# Antibody Chemistry Around a Shared Tyrosine: Notes on the Ferric Uptake Regulation Protein

## The tyrosine between the two chains

One tyrosine on this target is touched by both chains of the antibody studied here. Heavy-chain aromatics pack on it, and light-chain side chains hydrogen-bond to it. Around it lie a proline-rich loop, an acidic stretch of helix, an arginine-bearing patch and a strand edge. The target is the ferric uptake regulation protein from Alphaproteobacteria, one of a family of bacterial regulators that respond to iron.

Target sequence: MARTIQTAGTGLPAGVETLLDQAAAVCLARAVRLTEIRRLVLGLVLAADRPLGAYDLLEQIRATRGRPVAPPTVYRALDFLMEQGLIHKIERLSAFAGCRHMLESGHACHGHVHAAQFLICGKCGRVTELDDPHILKALLEVTRARGFSVRQTTIEAEGLCAACA

Starting antibody, heavy and light variable domains: VH: EVQLQQSGAELVRPGASVKLSCTTSGFIFFYAFIHWVKQRPEQGLEWIGRLYLLLDDIKYDPKFQGKATITVDTSSNTAYLHLSSLTSEDTAVYYCDGFKQSKGMRYWGPGTSVTVSS VL: DIVMTQSPSSLTVTTGEKVTMTCKSSQSFTYDEDSANDLTWYQQKPGQSPKLLIYWASNRASGVPDRFTGSGSGTDFTLSISGVQAEDLAVYYCQNLYSLPHTFGAGTKLELK

Predicted structure:
């Protein structure tokens, strides 16, 4: 069964607009700009009930604005947003999810690594995001023992969800 | 790695119907675009349509409306191309290709030969 | 529907020569910002499936030799091969990914002397 993306082409939910204002403030504090296209891409990712691929974003932008942006424009916006820690890439899906924890906290945790943890059903495509501190702790213990300083991490597990098992 | 497997050659009579399959592995089926392409003997490529399963979104070239129908079986990661009311104009190799939504990540199946003979 | 017109229909060259072929769209690929256009080039060798060669008009796909160069925007797109090799014998197709339907050009056949 396929998931449905809400593509009404109208304004973003009020909660998402608040997160976008926070993202703009974070960018300003870092002397970078959350340009109109960067803001739009982030808003679409945050408003979605599932991770979005770059071509999902292209189609939603075309539907919303009536004129397309080129694929590289979306990929550059995604690269910027990842660099700022505002979104995470899920490599197995070639799709992106928002980092709501960072935005809701108002700032990245200095000296702390936040690891996105994703469970991906290979059959139905359902994605469950975890934030399990035991998983992060284990990773940091192993990497610190090897002298590796983790800057960013994403953990992806592919399997079957309860409904597809 | 990523693989698209297509069903075997078909020899059919005019007026009949045929169902071609494209089974994928090595990527998450729901997040890929699956396209169908027709190539008549010693001729160019024609885009038939595409499936995007995440949105239940199927698009066709208007030229193939009524001729081609794309369906899917999610339990087997298989897309199907149904061709109806076959004529000699339908004699072709039919390719599926998968787009993984990554830069330069487009993969083609080996094609299925369909021969419509009277 | 966007019509993609490829020229020439065929080329005959010797190894080592530079080859240029074109793909022209009936409608400009117009975007809000200047950027690479969503035009794709494929190589189809005899008896084989098409293979992705160039995406976004100018980006080489993984494993594609440096001798292949794509360029262009709007309505006019070019594929060049510097120093043609025997293994480049193929038909080359462009495809519109700007809008539906995703039409192909008729192809340019590359033949070697």
């Amino acid at each position: 069964m396929a998931r449905t993306i809400q593509t009404a082409g109208t304004g973003l939910p009020a909660g998402v607009e608040t997160l976008l204002d926070q993202a703009a403030a974070v960018c300003l504090a870092r002397a970078v700009r959350l340009t109109e296209i960067r803001r739009l891409v982030l808003g679409l990712v945050l408003a979605a009930d599932r991770p979005l691929g770059a071509y999902d974003l292209l189609e939603q932008i075309r539907a919303t604005r009536g004129r397309p942006v080129a694929p590289p424009t979306v990929y550059r916006a995604l690269d910027f947003l990842m660099e700022q820690g505002l979104i995470h890439k899920i490599e197995r899906l070639s799709a992106f999810a928002g980092c709501r924890h960072m935005l809701e906290s108002g700032h990245a945790c200095h000296g702390h690594v936040h690891a996105a943890q994703f469970l991906i059903c290979g059959k139905c495509g359902r994605v469950t995001e975890l934030d399990d501190p035991h998983i992060l702790k284990a990773l940091l213990e192993v990497t610190r023992a090897r002298g590796f300083s983790v800057r960013q991490t994403t953990i992806e597990a592919e399997g079957l969800c309860a409904a597809c098992a | 790695e990523v693989q698209l497997q297509q069903s075997g050659a078909e020899l059919v009579r005019p007026g009949a119907s045929v169902k071609l399959s494209c089974t994928t592995s090595g990527f998450i089926f729901f997040y890929a675009f699956i396209h169908w392409v027709k190539q008549r003997p010693e001729q160019g490529l024609e885009w038939i349509g595409r499936l995007y399963l995440l949105l239940d979104d199927i698009k066709y070239d208007p030229k193939f409306q009524g001729k081609a129908t794309i369906t899917v079986d999610t339990s087997s990661n298989t897309a199907y191309l149904h061709l109806s009311s076959l004529t000699s104009e339908d004699t072709a190799v039919y390719y599926c290709d998968g787009f993984k939504q990554s830069k330069g990540m487009r993969y083609w199946g080996p094609g299925t030969s369909v021969t419509v003979s009277s | 529907d966007i019509v993609m017109t490829q020229s020439p229909s065929s080329l005959t060259v010797t190894t080592g020569e530079k080859v240029t072929m074109t793909c022209k769209s009936s409608q400009s690929f117009t975007y809000d910002e200047d950027s690479a256009n969503d035009l794709t080039w494929y190589q189809q060798k005899p008896g084989q499936s098409p293979k992705l060669l160039i995406y976004w008009a100018s980006n080489r796909a993984s494993g594609v030799p440096d001798r292949f160069t794509g360029s262009g925007s709007g309505t006019d797109f070019t594929l060049s091969i510097s120093g043609v090799q025997a293994e480049d014998l193929a038909v080359y197709y462009c495809q519109n990914l700007y809008s539906l339907p995703h039409t192909f050009g008729a192809g340019t056949k590359l033949e070697l002397k």

Numbering runs sequentially along each chain as shown. The tyrosine is target Y55. All structures here are computer models, and every verdict on binding is a forecast drawn from a modelled interface, not a measurement.

Each round made one or two replacements in the running best. Before reading each outcome, try to predict it from what the old residue touched.

## The R62 edge and the S94 strand

Round 1 combined light N37S and light S99K. Light N37, in CDR-L1, had no steady contact with the target, while light S99, in CDR-L3, only grazed target R62. The modelled interface improved, and both replacements were carried forward. Neither new residue made a steady contact, so the contacts do not explain the gain, and it cannot be assigned to either one.

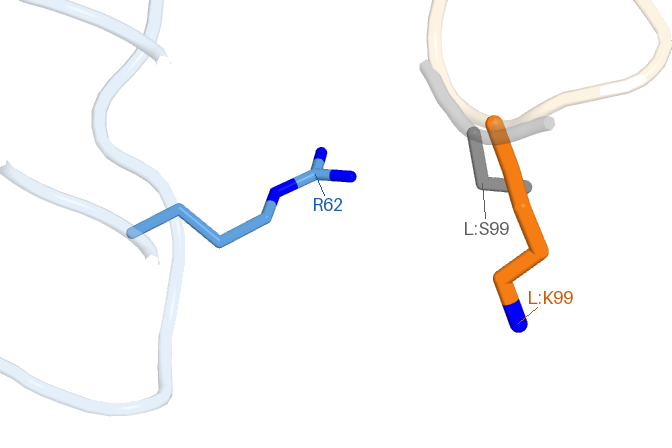
Light S99K near target R62, with the old side chain in gray, the new one in orange and the target's residues in blue. Each close-up shows one of several predicted models, with close polar atoms joined by dashes; some don't hold up in repeat predictions, and the text doesn't count them.

Round 2 tested heavy S102I in CDR-H3, where the serine hydrogen-bonded to target S94. In silico the variant was level with the running best, which stayed as it was. Heavy I102 touched target Y75 and S94 only lightly. Isoleucine's side chain cannot hydrogen-bond, so the lost bond was probably worth little overall.

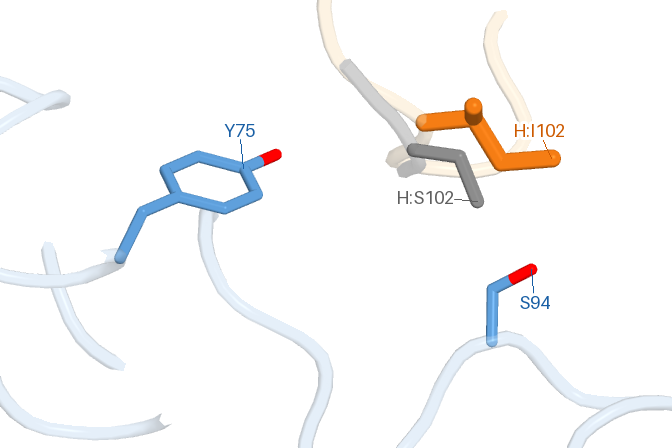
Heavy S102I beside target Y75 and S94.

## CDR-H1 on the strands, CDR-L1 on the arginine loop

Round 3 paired heavy F30L with heavy Y31L, neighbours in CDR-H1. Heavy F30 packed on target K123, C124 and G125. Heavy Y31 packed on P51, L93 and A95, and its side chain hydrogen-bonded to the backbone of P51. The pair underperformed the running best by a wide margin in silico and was dropped. The model gave no trustworthy placement, so there are no new contacts to read. Leucine has neither an aromatic ring nor a hydroxyl, which may be why the pair failed, but the two losses cannot be separated.

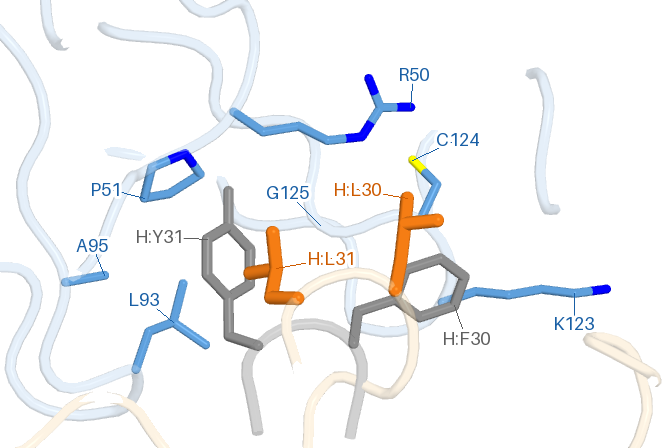
Heavy F30L and heavy Y31L, with target R50, P51, L93, A95, K123, C124 and G125.

Round 4 joined light D32S and light S35K, both in CDR-L1. Light D32 formed salt bridges with target R65 and R67 and a backbone-to-backbone hydrogen bond with P68. Light S35 lay loosely near A70, P72, T73 and R76. The result was a predicted tie, and the running best was kept. Light S32 retained the backbone bond and added one from its side chain to the backbone of P68, while light K35 found no steady partner. The new polar contact may have partly made up for the lost charge pairing.

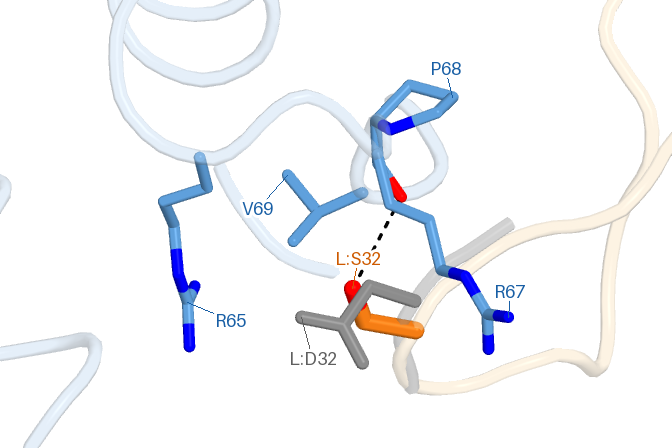
Light D32S near target R65, R67, P68 and V69.

Round 5 put heavy I28D together with light Y31L. Heavy I28, in CDR-H1, packed on target L93 and E158. Light Y31, in CDR-L1, packed on P68, V69 and A70. The modelled interface deteriorated severely, and neither replacement was kept. Again no reliable pose emerged. Aspartate would bring a negative charge towards a greasy leucine and an acidic glutamate, and leucine would remove a ring from the proline loop. Either could have done the damage.

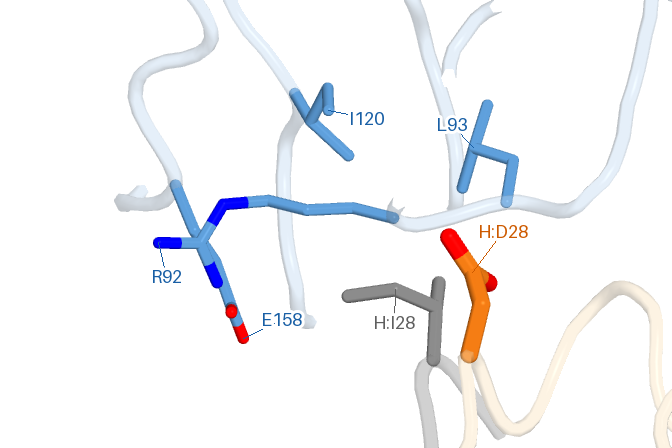
Heavy I28D, laid onto the earlier design's pose, near target R92, L93, I120 and E158.

## Y55, C124 and R50 under the heavy chain

Round 6 coupled heavy D56H, in CDR-H2, with heavy F99S, in CDR-H3. Heavy D56 had no steady contact, whereas heavy F99 packed on target Y55. This variant fell far behind the running best in silico and was set aside. Heavy H56 still touched nothing steadily, and heavy S99 lost its hold on Y55. Nearby, heavy Q101 gave up a hydrogen bond to the backbone of A54. Serine is probably too small and polar to replace a ring against a tyrosine, though the paired histidine keeps this from being proof.

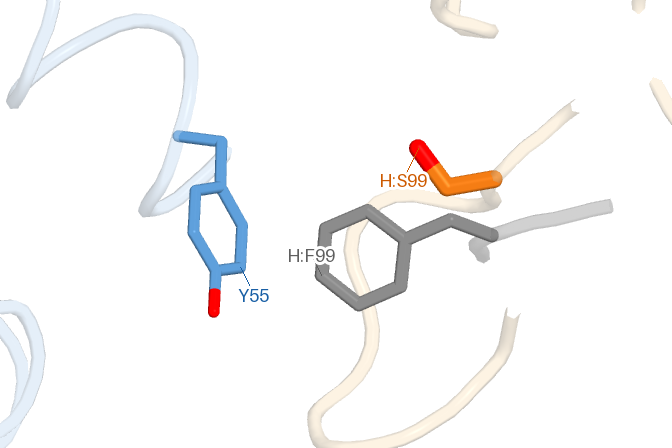
Heavy F99S facing target Y55.

Round 7 revisited two of these sites with heavy F30A and heavy F99M. Heavy F30 packed on target K123, C124 and G125, and heavy F99 on Y55. The pair underperformed in silico, less drastically than the previous one, and the running best stood. Heavy A30 kept only C124, while heavy M99 still packed on Y55. Elsewhere, the hydrogen bonds from heavy S102 to S94 and from light D38 to Y55 disappeared. Alanine's small side chain covers less surface, a likely part of the loss, but the pair leaves the shares unknown.

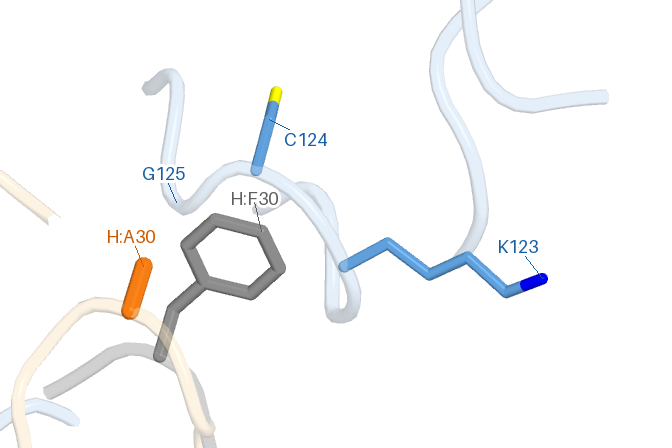
Heavy F30A near target K123, C124 and G125.

Round 8 made one replacement, heavy L54M in CDR-H2, where the leucine packed on target R50. The prediction barely moved, and the running best was unchanged. Heavy M54 brushed target R50, P51, L52 and D56 without settling on any, while heavy F30 now packed on R50. Both side chains are nonpolar and of similar bulk, which may be why the swap was neutral.

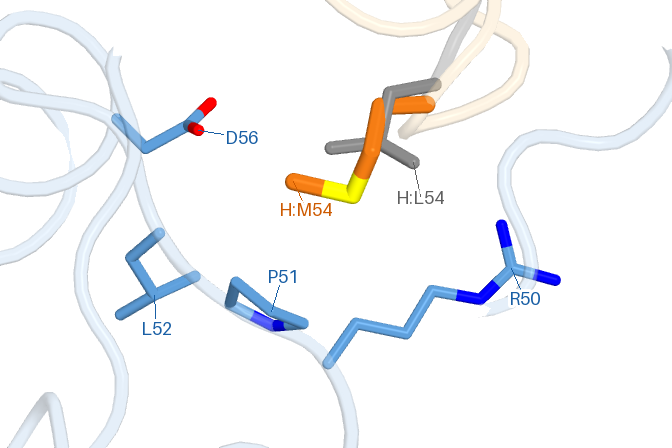
Heavy L54M near target R50, P51, L52 and D56.

## The A70–Y75 stretch under the light chain

Round 9 brought in heavy M105L and light E33D. Heavy M105, in CDR-H3, had no steady contact, and light E33, in CDR-L1, only skimmed target I37 and T73. The variant outperformed the running best in silico, so both replacements were carried forward. Heavy L105 remained without a steady contact, but light D33 hydrogen-bonded to T73 and to the backbone of A70. Aspartate keeps the negative charge on a shorter side chain, which may suit this spot better. The new contacts point to light D33, yet the pair was never split.

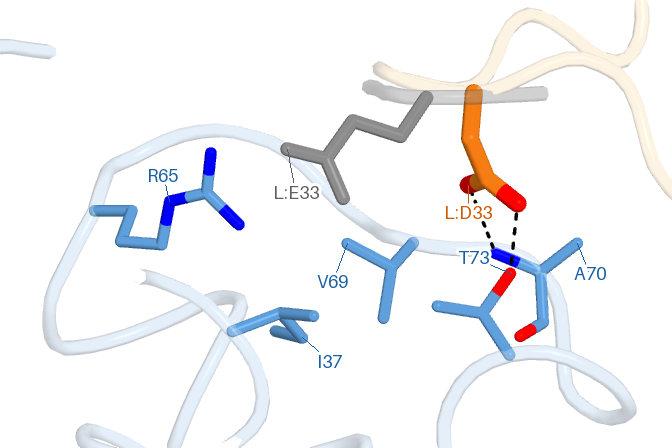
Light E33D near target I37, R65, V69, A70 and T73.

Round 10 matched light S35L with light W56Y. Light S35 hydrogen-bonded to target T73. Light W56, in CDR-L2, hydrogen-bonded to Y55 and packed on P71, P72 and Y75. The modelled interface deteriorated badly, and the running best was retained. No dependable pose was available. Leucine's side chain cannot hydrogen-bond, and tyrosine is a smaller aromatic than tryptophan, so both changes are suspects.

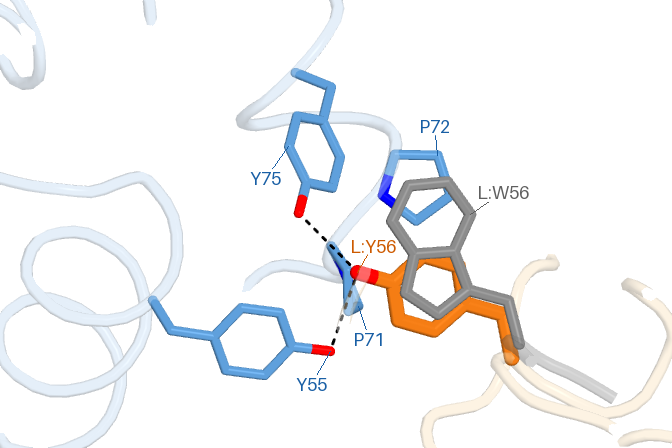
Light W56Y near target Y55, P71, P72 and Y75.

## E59, the arginine loop and P72

Round 11 linked heavy D57W, in CDR-H2, with light T30S, in CDR-L1. Heavy D57 sat close to target E59, negative beside negative, and light T30 made only slight contact with P68. Overall the prediction held steady, and neither replacement was adopted. Heavy W57 packed on E59, and light S30 hydrogen-bonded to R67, while light D32 stopped packing on R67. Removing a like-charge pair might be expected to help, so the contacts do not fully explain the flat result.

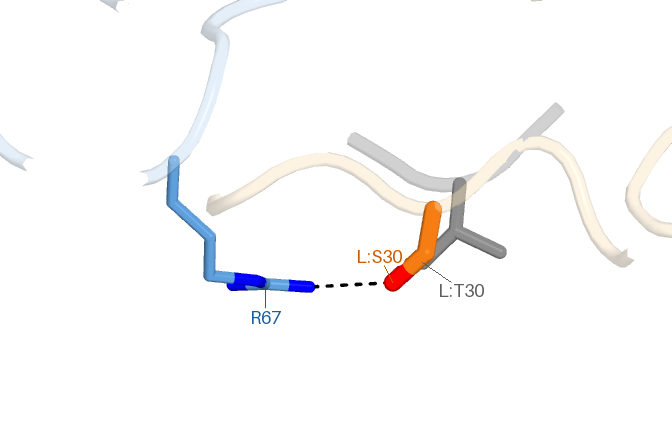
Light T30S near target R67.

Round 12 changed only light A36V, in CDR-L1, where the alanine packed on target P72. The variant underperformed in silico and was not kept. Light V36 still packed on P72, and across the interface the side chain of heavy Y31 moved its hydrogen bond from the backbone of P51 to that of G125. Valine's extra bulk may fit poorly here, but the contacts alone do not show why.

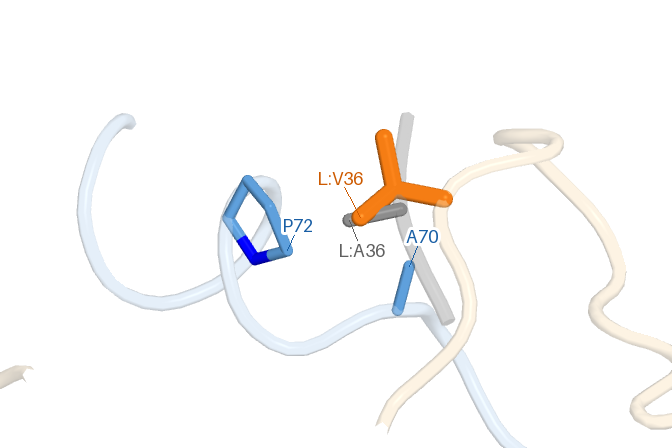
Light A36V near target A70 and P72.

Round 13 united heavy S102M and light Y31I. Heavy S102 hydrogen-bonded to target S94, and light Y31 packed on P68, V69 and A70. The modelled interface collapsed relative to the running best, which remained in place, and no usable pose was found. Isoleucine has no aromatic ring to lay against the proline loop. Since isoleucine at heavy 102 had been neutral, suspicion leans towards light Y31, although methionine is a different test.

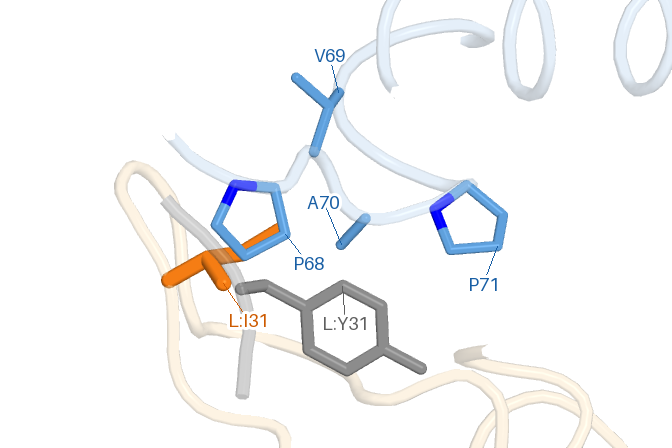
Light Y31I near target P68, V69, A70 and P71.

## The acidic helix and the L93 strand

Round 14 made a single replacement, heavy L55R, in CDR-H2. The leucine had only grazed target D56. The modelled interface improved, and heavy R55 was carried forward. It formed a salt bridge with target D56, hydrogen-bonded to Q60 and packed on both. Heavy Y31 again shifted its hydrogen bond to the backbone of G125, and heavy K100 lost a backbone hydrogen bond to S94. A positive side chain beside an acidic residue is the likely reason, and here no second replacement clouds the credit.

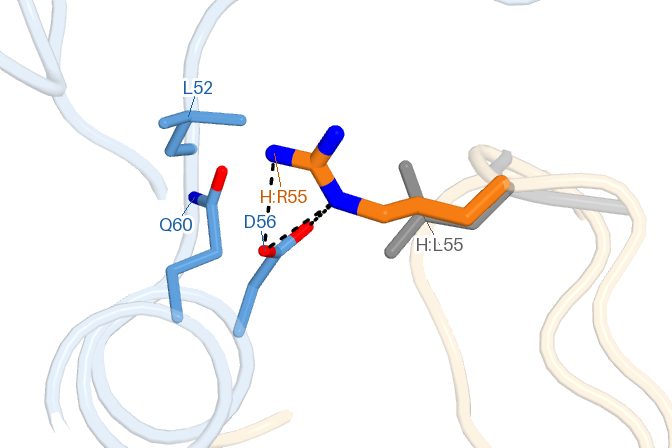
Heavy L55R near target L52, D56 and Q60.

Round 15 returned to CDR-H1 with heavy I28L and heavy F30M. Heavy I28 packed on target L93 and E158, and heavy F30 on C124. In silico the variant neither gained nor lost ground, so the running best stayed. Heavy L28 packed on L93 and G122, and heavy M30 still packed on C124. Both replacements kept sizeable nonpolar side chains, which probably preserved the fit.

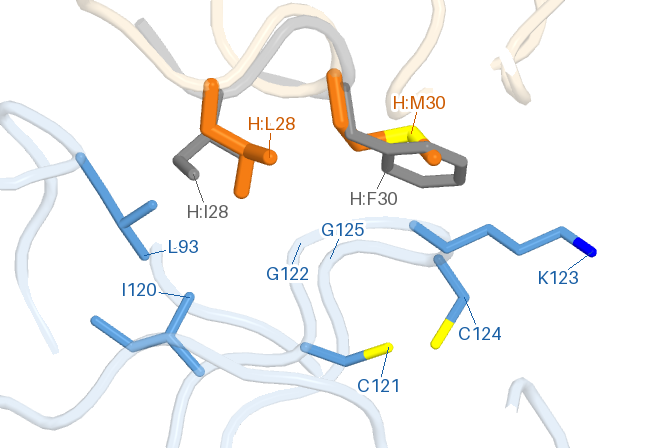
Heavy I28L and heavy F30M near target L93, I120, C121, G122, K123, C124 and G125.

The overall best was therefore the round 14 design, carrying light N37S, S99K and E33D with heavy M105L and L55R. It was predicted to be far better than the start.

Final antibody, heavy and light variable domains: VH: EVQLQQSGAELVRPGASVKLSCTTSGFIFFYAFIHWVKQRPEQGLEWIGRLYLLRDDIKYDPKFQGKATITVDTSSNTAYLHLSSLTSEDTAVYYCDGFKQSKGLRYWGPGTSVTVSS VL: DIVMTQSPSSLTVTTGEKVTMTCKSSQSFTYDDDSASDLTWYQQKPGQSPKLLIYWASNRASGVPDRFTGSGSGTDFTLSISGVQAEDLAVYYCQNLYKLPHTFGAGTKLELK

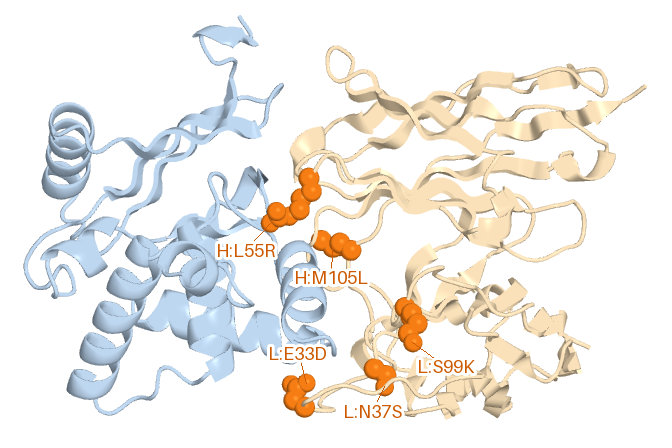
The whole final complex, with the target in pale blue, the binder in pale orange and the side chains that differ from the start as orange spheres.

## What this target wants from a binder

The predictions favor a sizeable nonpolar side chain at heavy 99 against target Y55. Phenylalanine did best there; methionine and serine each came with losses, though always beside a second replacement. Heavy 28 and 30 also favor nonpolar bulk over the L93 and C124 region. Leucine and methionine held level there as a pair, while variants with aspartate at 28 or alanine at 30 fell back.

On the light chain, the predictions favor keeping tyrosine at 31 on the P68–A70 loop and tryptophan at 56 over P71, P72 and Y75. Every variant that changed either one failed badly, but never alone. Light 36 favors a small alanine, a lesson that rests on a single replacement.

Charge pays where it finds its opposite. Arginine at heavy 55, facing target D56 and Q60, is the clearest case. Light D33 looks useful near A70 and T73, with less certainty. Light D32 pairs with R65 and R67, yet serine was tolerated there. Heavy 54, 57 and 102 also accepted some changes without a predicted cost.

What to avoid, on these predictions, is an acidic side chain near L93 and E158, a small polar one against Y55, and extra bulk over P72.